The target is an AraC-type arabinose-binding/dimerisation domain-containing protein from bacteria, possibly a single domain of a longer chain. In regulators of this family, such a domain typically senses a small molecule, helps the protein pair up, or both.

Target sequence: MVTTYIDTTQCPRRELPGRQGEVAEIVDKNLCGAENVVGMLRWLGEGERFETESLGDRHQLIYFMEGDGVLTLENKKYPVSKGSGIYLGPSETAGIAQAGIAPVMLFHLIVRKEGKNAL

The site combines the target's first strand, T3 to D7, with a broad sheet surface. Greasy and aromatic residues such as L61, Y63, Y87 and F107 dominate it, while charged residues such as E74, K76, K82, E92 and K113 are scattered among them.

The binder is a 94-residue minibinder whose sixth strand lies along the target's first strand. Its starting form is the current lead until a candidate replaces it.

Starting binder: EEEEEEEAFLVLNLETGRLENADLNEDNPRIFRLTRDPSPEEVEDDDDGLVMYPFEEEDEDDGTTTETLVLIFRISPGDFRRVILQNTRPRARV

Backbone model:
């Protein structure tokens, strides 16, 4: 089994438009050779939020690493914080917003069963 | 038989979308919590799934903690990758 170490501080961060916070891609084909996985860190400060995209053949995991947030799932709200996460199956979506005092840092993974084209 | 201990790492089955080894929210089982830190050396590859777990280390010099994420997943039949994501803490607390 091949092990790859990724220093996430060396991955470029970019601001997303529309108060959607910042993102850095930290897992992709270039970093680990996998075509079936894309992983990113996301940061949400005060007033920032994003909606996941509907991805018809992909699974999404979102894991909160710092801060306090709120998930919106089918018009219901769920508070989340460090140690919590959500799984989204094909075509499912969620809204994620920073809430409370602590800025959010989360890991967002998009994965599909191997043998498909790149994400 | 009794359940001895829950492992504090997530397994996602890529065939079914089922989550294992995590505490699932009763109102919405898509929401989960990881409650323990597994030993990295005890986590094995899972042929049917993706494994994710965090662990934290405290820096003995300044008392700060860092969190490392480990992913284990299949990229093709019989071919697995382990990815260790280092330095995932926010840069500074101000």
């Amino acid at each position: 089994m091949v092990t790859t170490y990724i220093d996430t501080t060396q991955c470029p961060r970019r601001e997303l438009p529309g108060r959607q916070g910042e993102v850095a891609e930290i897992v992709d084909k270039n970093l680990c050779g996998a075509e079936n996985v894309v992983g990113m860190l996301r940061w949400l400060g005060e007033g920032e939020r994003f909606e996941t995209e509907s991805l018809g053949d992909r699974h999404q995991l979102i894991y909160f690493m710092e801060g306090d947030g709120v998930l919106t799932l089918e018009n219901k709200k769920y508070p989340v914080s460090k140690g919590s996460g959500i799984y989204l199956g094909p075509s499912e979506t969620a809204g994620i917003a920073q809430a409370g005092i602590a800025p959010v840092m989360l890991f967002h993974l998009i994965v599909r069963k191997e043998g498909k084209n790149a994400l | 038989e009794e359940e001895e201990e829950e492992e504090a790492f997530l397994v996602l089955n890529l065939e079914t979308g089922r989550l294992e080894n995590a505490d699932l929210n009763e109102d919405n089982p898509r929401i989960f919590r990881l409650t323990r830190d597994p030993s990295p050396e005890e986590v094995e590859d899972d042929d049917d799934g993706l494994v994710m777990y965090p662990f934290e280390e405290e820096d003995e010099d300044d008392g700060t903690t860092t969190e490392t994420l480990v992913l284990i997943f299949r990229i093709s039949p019989g071919d697995f990758r382990r990815v260790i994501l280092q330095n995932t803490r926010p840069r500074a607390r101000v």

Nothing described here has been made or tested in a laboratory: structures and outcomes alike are computed, and every effect on binding is a prediction.

Problem: What happens when the binder takes two mutations, L to Y at position 14 in a loop and I to A at position 84 in strand 6?

Solution: Predicted affinity stays about level, so the current lead remains. L14 rests on target H59 and V111, whereas Y14 only grazes H59 and K113. I84 covers target T3 and Y5; A84 keeps Y5 and the backbone pairing with T4 and I6. That surviving pairing may cushion the loss of side chain.

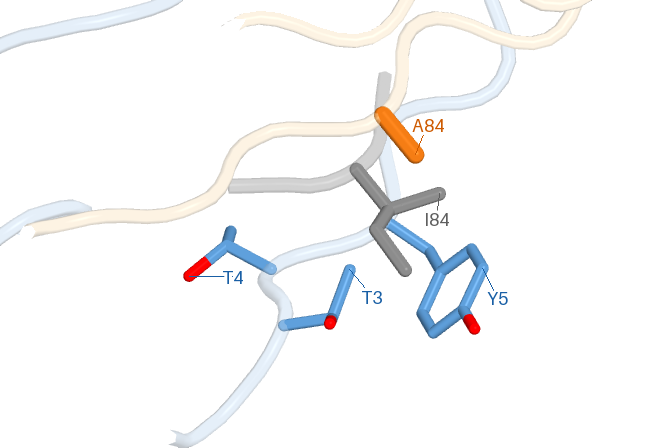
Close-up of I to A at position 84, with the old side chain gray, the new one orange and target residues T3, T4 and Y5 blue. Throughout, dashed lines are the polar contacts of just the one model drawn; the description keeps to bonds found in a majority of the models.

Problem: Does a negative charge suit binder position 28, in a loop, when N becomes D?

Solution: The model sees no real difference, and the lead is kept. Both N28 and D28 lie against target Y78, but D28 also sits near E74, which carries the same charge. Any repulsion is presumably mild.

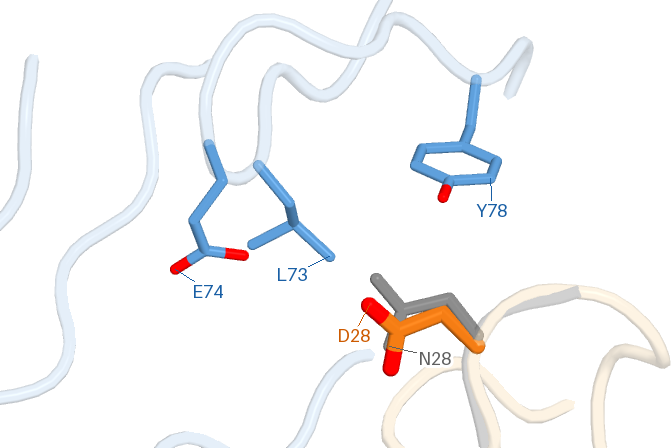
Close-up of N to D at position 28, with target residues L73, E74 and Y78.

Problem: Can the binder take D to N at position 27, in a loop, together with L to F at position 69 in strand 5?

Solution: The candidate is predicted to bind about as well as the current lead, which stays. D27 forms a salt bridge with target K76 and a hydrogen bond to Y78; uncharged N27 only brushes Y78. F69 keeps all of L69's greasy contacts, with Y63, M65 and F107. The pair cannot show whether one mutation offsets the other.

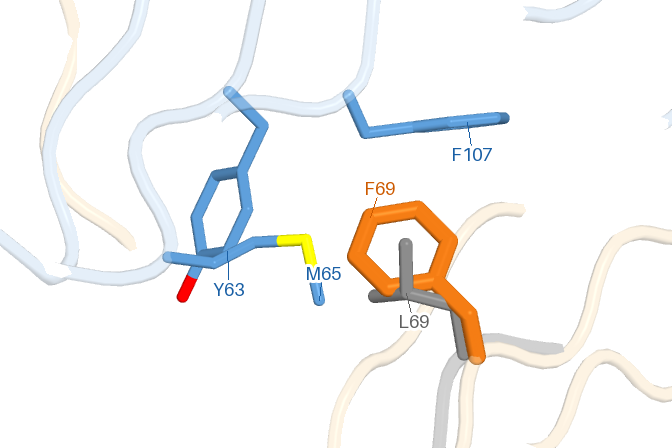
Close-up of L to F at position 69, with target residues Y63, M65 and F107.

Problem: What follows from L to F at position 71 in strand 5, paired with L to E at position 85 in strand 6?

Solution: The modelled interface deteriorates badly, and the candidate is dropped. L71 lies on target F107, and L85 fills a greasy pocket of I6, I26, V27 and F107. The model finds no reliable placement for the new version, so its contacts cannot be read. A charge among those greasy residues is a likely cause, though the two mutations are not separated.

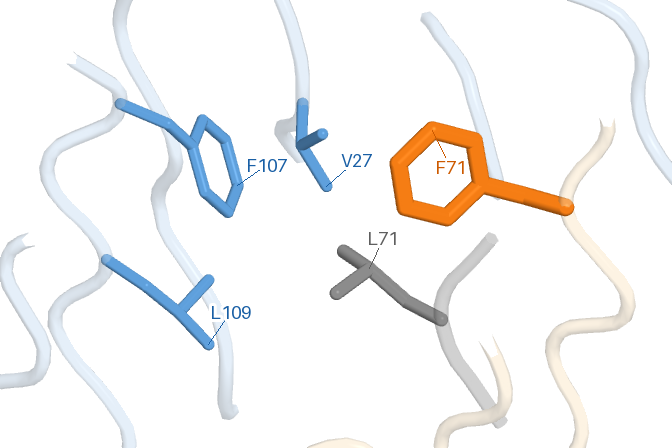
Close-up of L to F at position 71, the variant laid onto the earlier design's pose, with target residues V27, F107 and L109.

Problem: Can neighbouring positions in strand 6 turn polar, with V to Q at 83 and I to S at 84?

Solution: This candidate is far less likely to bind, by the model, and the lead holds. V83 sits against target I6 and C32, and I84 against T3 and Y5. Again no trustworthy pose emerges. Swapping two greasy side chains for polar ones probably costs too much here, but the blame cannot be divided.

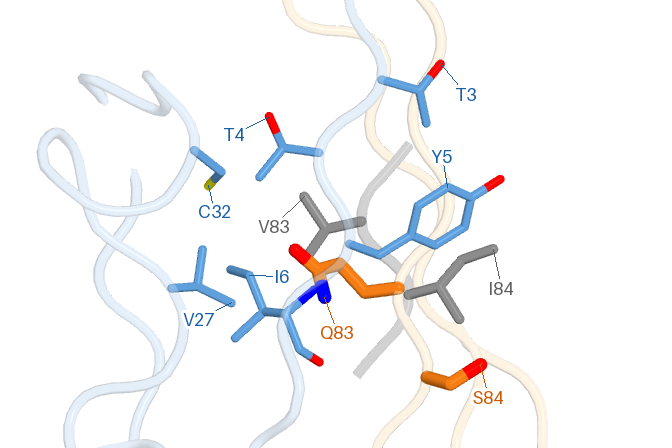
Close-up of V to Q at position 83 and I to S at position 84, with target residues T3, T4, Y5, I6, V27 and C32.

Problem: How does the binder fare with F to E at position 73 in strand 5 and L to S at position 85 in strand 6?

Solution: The pair is predicted to weaken binding severely, so the lead is unchanged. F73 covers target A34 and V37; E73 trades that for a hydrogen bond to N36. S85 only skims the pocket that L85 fills. Lost greasy contact is the likely reason, with both positions under suspicion.

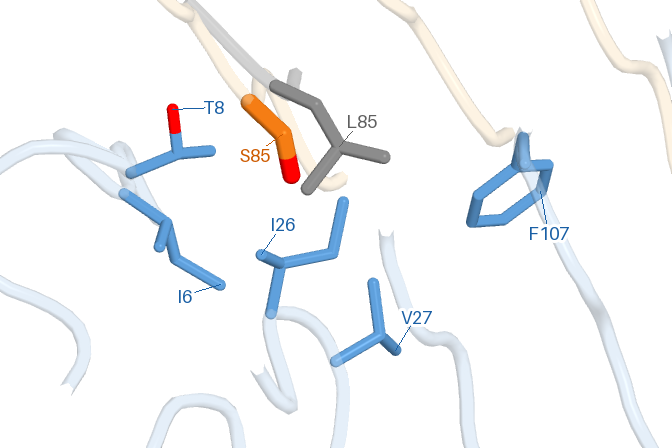
Close-up of L to S at position 85, with target residues I6, T8, I26, V27 and F107.

Problem: What does one acidic residue do at position 75 in strand 5, where I becomes D?

Solution: Predicted affinity increases plainly, and this candidate becomes the current lead. I75 and D75 both touch target A34, so the direct contact barely explains the gain. Nearby, the side chain of binder R81 now hydrogen-bonds to the backbone of target C32, which may contribute.

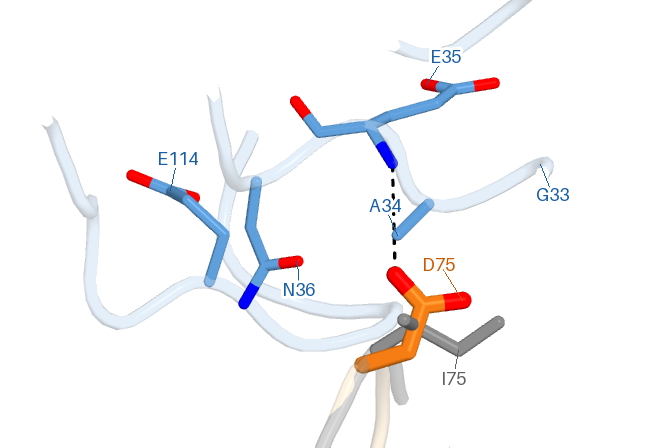
Close-up of I to D at position 75, with target residues G33, A34, E35, N36 and E114.

Problem: With D75 in place, what do two loop mutations do together, E to D at position 15 and N to D at position 28?

Solution: The modelled interface neither improves nor deteriorates noticeably, and the lead stays. D15 is shorter than E15 but keeps the salt bridge with target K113. D28 loses N28's contact with Y78 and again sits near like-charged E74. Keeping the charge at 15 probably matters more than its reach.

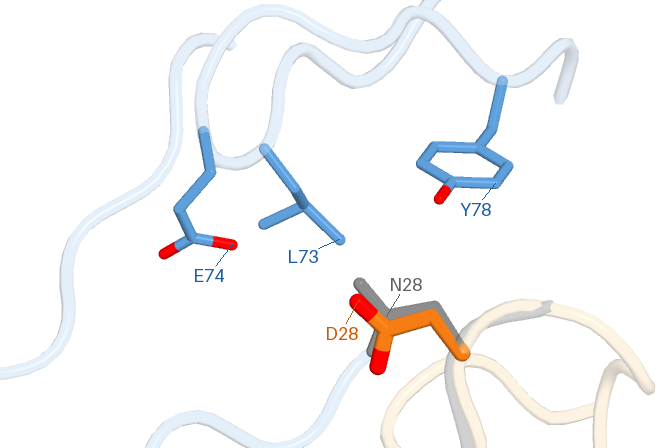
Close-up of N to D at position 28, with target residues L73, E74 and Y78.

Problem: Are the side chains interchangeable when R becomes K at position 30, in a loop, and Q becomes R at position 86, in strand 6?

Solution: Roughly so: expected binding is on a par with the current lead, which is retained. R30 bridges target E74 and E92, while K30 keeps only the link to E92. Position 86 holds its backbone pairing with I6 and T8 either way. The positive charge kept at 30 likely limits the cost.

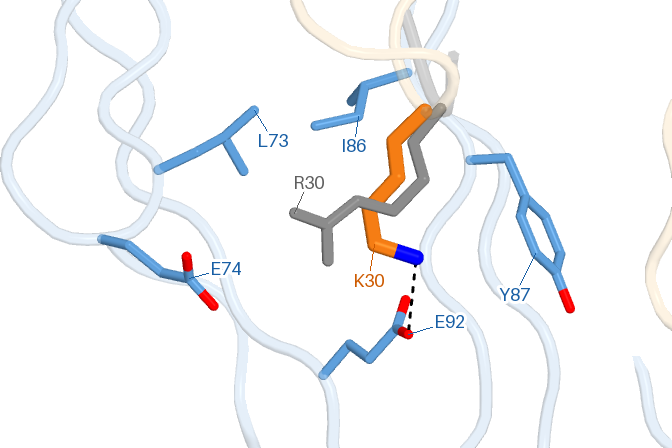
Close-up of R to K at position 30, with target residues L73, E74, I86, Y87 and E92.

Problem: And if N to D at position 28 is the only mutation made to the lead carrying D75?

Solution: It makes no clear difference to predicted binding, so the lead does not change. D28 gives up the contact with target Y78 and lies close to E74, yet the model hardly penalizes it. This contact seems to carry little weight.

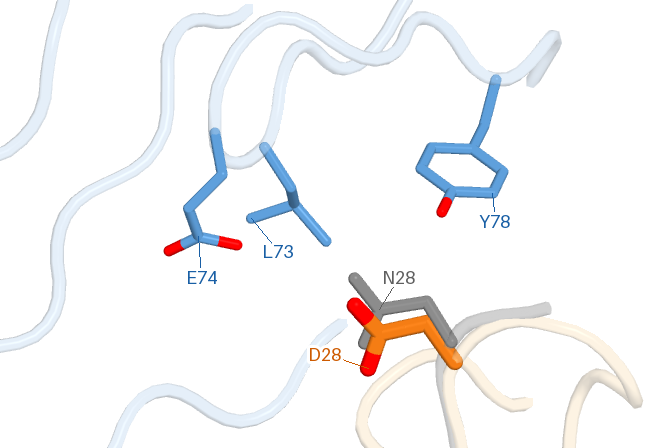
Close-up of N to D at position 28, with target residues L73, E74 and Y78.

Problem: What if L becomes Y at position 12 in strand 1 and L becomes P at position 19 in strand 2?

Solution: The candidate is less likely to bind, by the model, and is set aside. Both old leucines lie on target Y87, and both replacements still do, so these contacts do not explain the drop. Elsewhere, L14 loses H59 and L50 loses V111. Which mutation is responsible remains open.

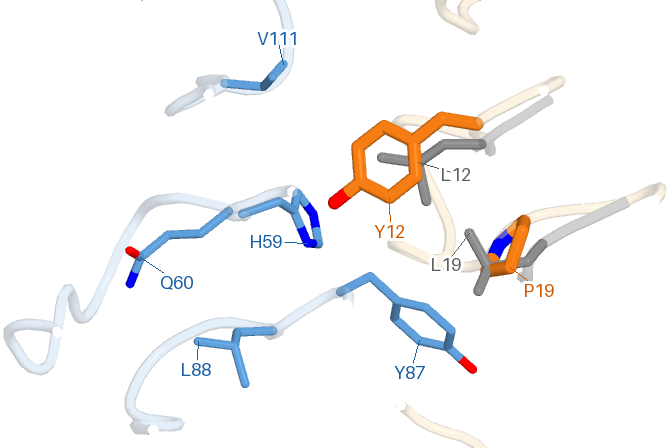
Close-up of L to Y at position 12 and L to P at position 19, with target residues H59, Q60, Y87, L88 and V111.

Problem: Does strand 5 accept two prolines, R to P at position 74 and S to P at position 76?

Solution: Predicted affinity is essentially unchanged, and the lead remains. R74's backbone hydrogen bond to target N36 disappears, as does S76's faint touch on E114 and G115. Neither proline makes a lasting contact, which suggests these spots contribute little.

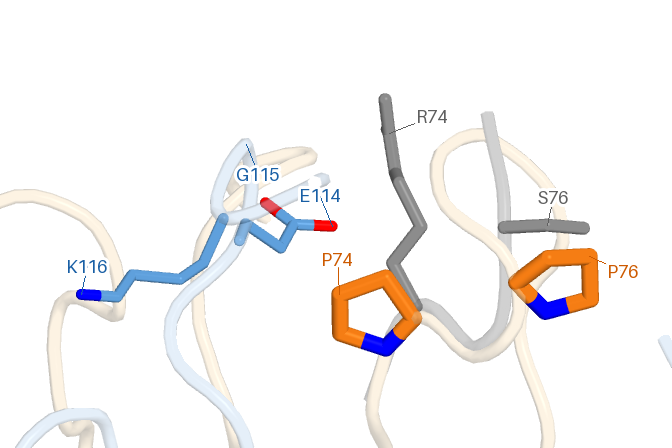
Close-up of R to P at position 74 and S to P at position 76, with target residues E114, G115 and K116.

Problem: How much does side-chain length matter at position 86 in strand 6, where Q becomes N?

Solution: Hardly at all, as the model predicts similar binding and the lead is kept. Q86 and N86 make the same backbone hydrogen bonds with target I6 and T8. The backbone, rather than the side chain, probably does the work here.

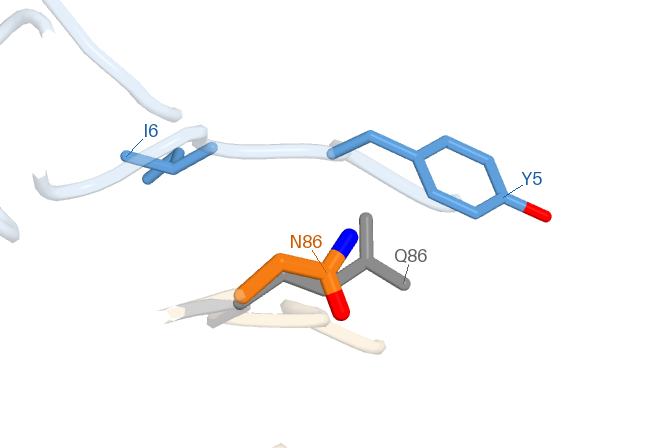
Close-up of Q to N at position 86, with target residues Y5 and I6.

Problem: What comes of T to R at position 35, in a loop, alongside N to H at position 87 in strand 6?

Solution: The pair is predicted to strengthen binding plainly, and it becomes the current lead, which now carries D75, R35 and H87. Neither T35 nor R35 holds a steady target contact. N87 hydrogen-bonds to target T8 and rests on it; H87 keeps that bond and reaches L41 and M105. The aromatic ring's added greasy contact is a plausible source of the gain, although R35 is not ruled out.

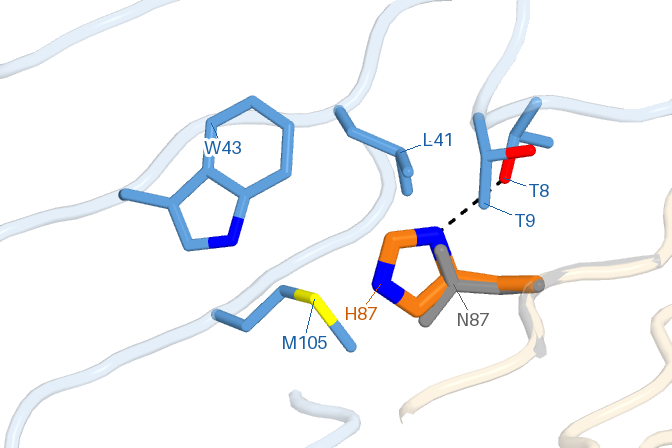
Close-up of N to H at position 87, with target residues T8, T9, L41, W43 and M105.

Problem: Can strand 6 swap one greasy residue for another, with I to V at position 84 and L to I at position 85?

Solution: Yes, with no meaningful change in expected affinity, though the lead stays as it is. V84 gives up target T3 but keeps Y5 and the backbone pairing with T4 and I6. I85 loses I6 yet still covers I26, V27 and F107. Similar size and greasiness probably account for the tolerance.

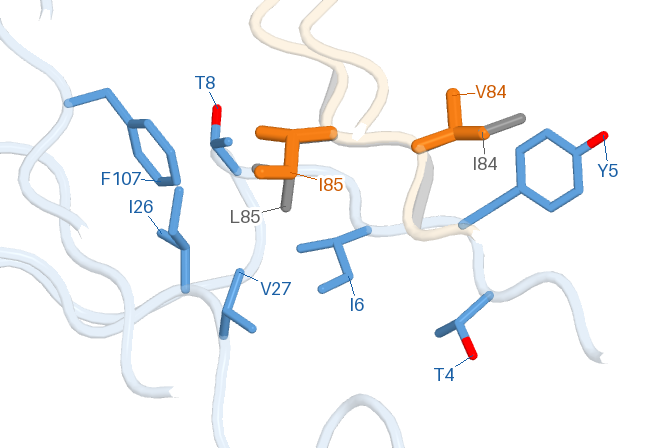
Close-up of I to V at position 84 and L to I at position 85, with target residues T4, Y5, I6, T8, I26, V27 and F107.

Problem: What if F becomes R at position 80, in strand 6, while A becomes P at position 92 in a loop?

Solution: The model rates the candidate level with the current lead, which is not replaced. F80 and R80 both lie against target M1, and position 92 has no steady contact before or after. The long arginine can evidently stand in for the ring in this model.

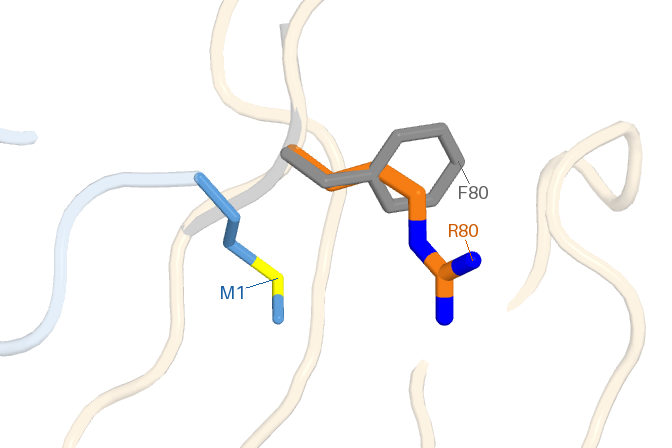
Close-up of F to R at position 80, with target residue M1.

Problem: Is there room for a larger ring at position 50 in strand 4, with L to W there and E to D at position 15?

Solution: The modelled interface deteriorates, and the lead is retained. W50 touches the same target residues as L50, L109 and V111, and D15 keeps the salt bridge with K113. Binder D48, however, loses its own bridge to K113. Tryptophan's bulk may be the trouble, but the pairing leaves that unproven.

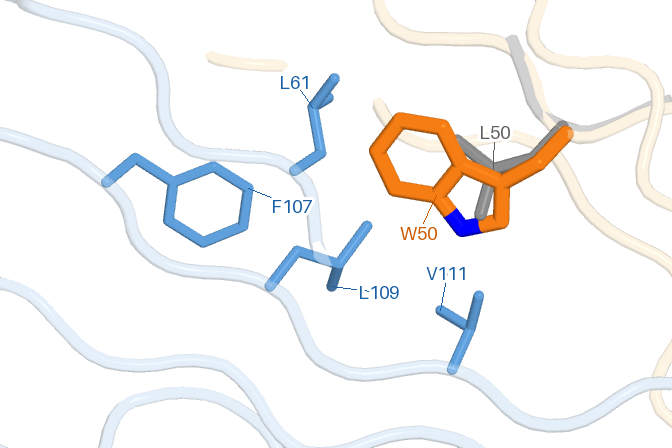
Close-up of L to W at position 50, with target residues L61, F107, L109 and V111.

Problem: What is the effect of shrinking M to S at position 52 in strand 4?

Solution: Predicted affinity decreases sharply, and the lead stands. M52 spreads over target L61, Y63 and F107; S52 has no steady contact with the target. As the only mutation, it points to the loss of a large greasy side chain.

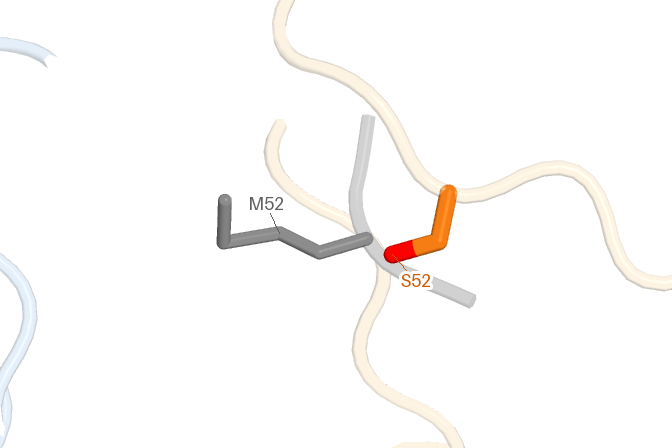
Close-up of M to S at position 52, the old binder laid onto the new pose, with no target residue close enough to be drawn.

The overall best is therefore the lead carrying I to D at 75, T to R at 35 and N to H at 87. It is predicted to bind far better than the starting design, and its modelled interface is confident.

Final binder: EEEEEEEAFLVLNLETGRLENADLNEDNPRIFRLRRDPSPEEVEDDDDGLVMYPFEEEDEDDGTTTETLVLIFRDSPGDFRRVILQHTRPRARV

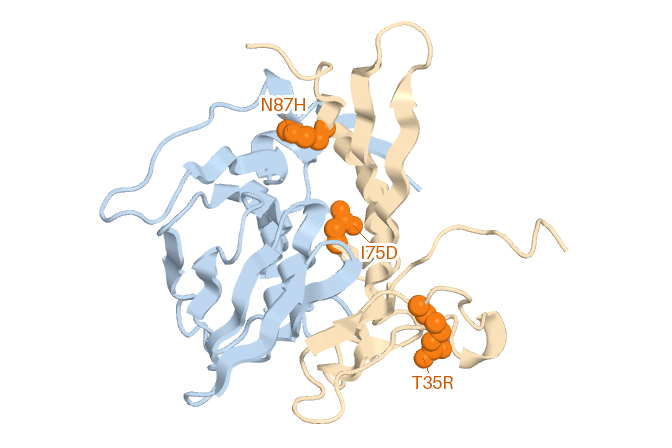
The whole final complex, with the target pale blue, the binder pale orange and the side chains that differ from the start as orange spheres.

What does this target want from a binder? The predictions favor a greasy core facing target L61, Y63 and F107. Binder M52 has the clearest support, since its loss alone is severe. Position 85 appears to need a greasy side chain: I is tolerated, while E and S appear only in failing pairs. Positions 73 and 83 probably want the same, though neither is tested alone. At 84, A and V pass in pairs, so size there seems flexible.

Along strand 6, backbone pairing with target T4, I6 and T8 recurs, and the side chain at 86 is free to vary. H at 87 looks favorable beside L41 and M105, with the doubt that R35 arrives with it. D at 75 is favored on its own evidence, though its contacts explain little.

Around the core, the predictions favor positive charge at 30 facing E74 and E92, and negative charge at 15 facing K113. Position 28 tolerates D without gaining from it. The changes to avoid are polar or charged replacements in the greasy core and, more tentatively, W at 50 and the pairing of Y12 with P19.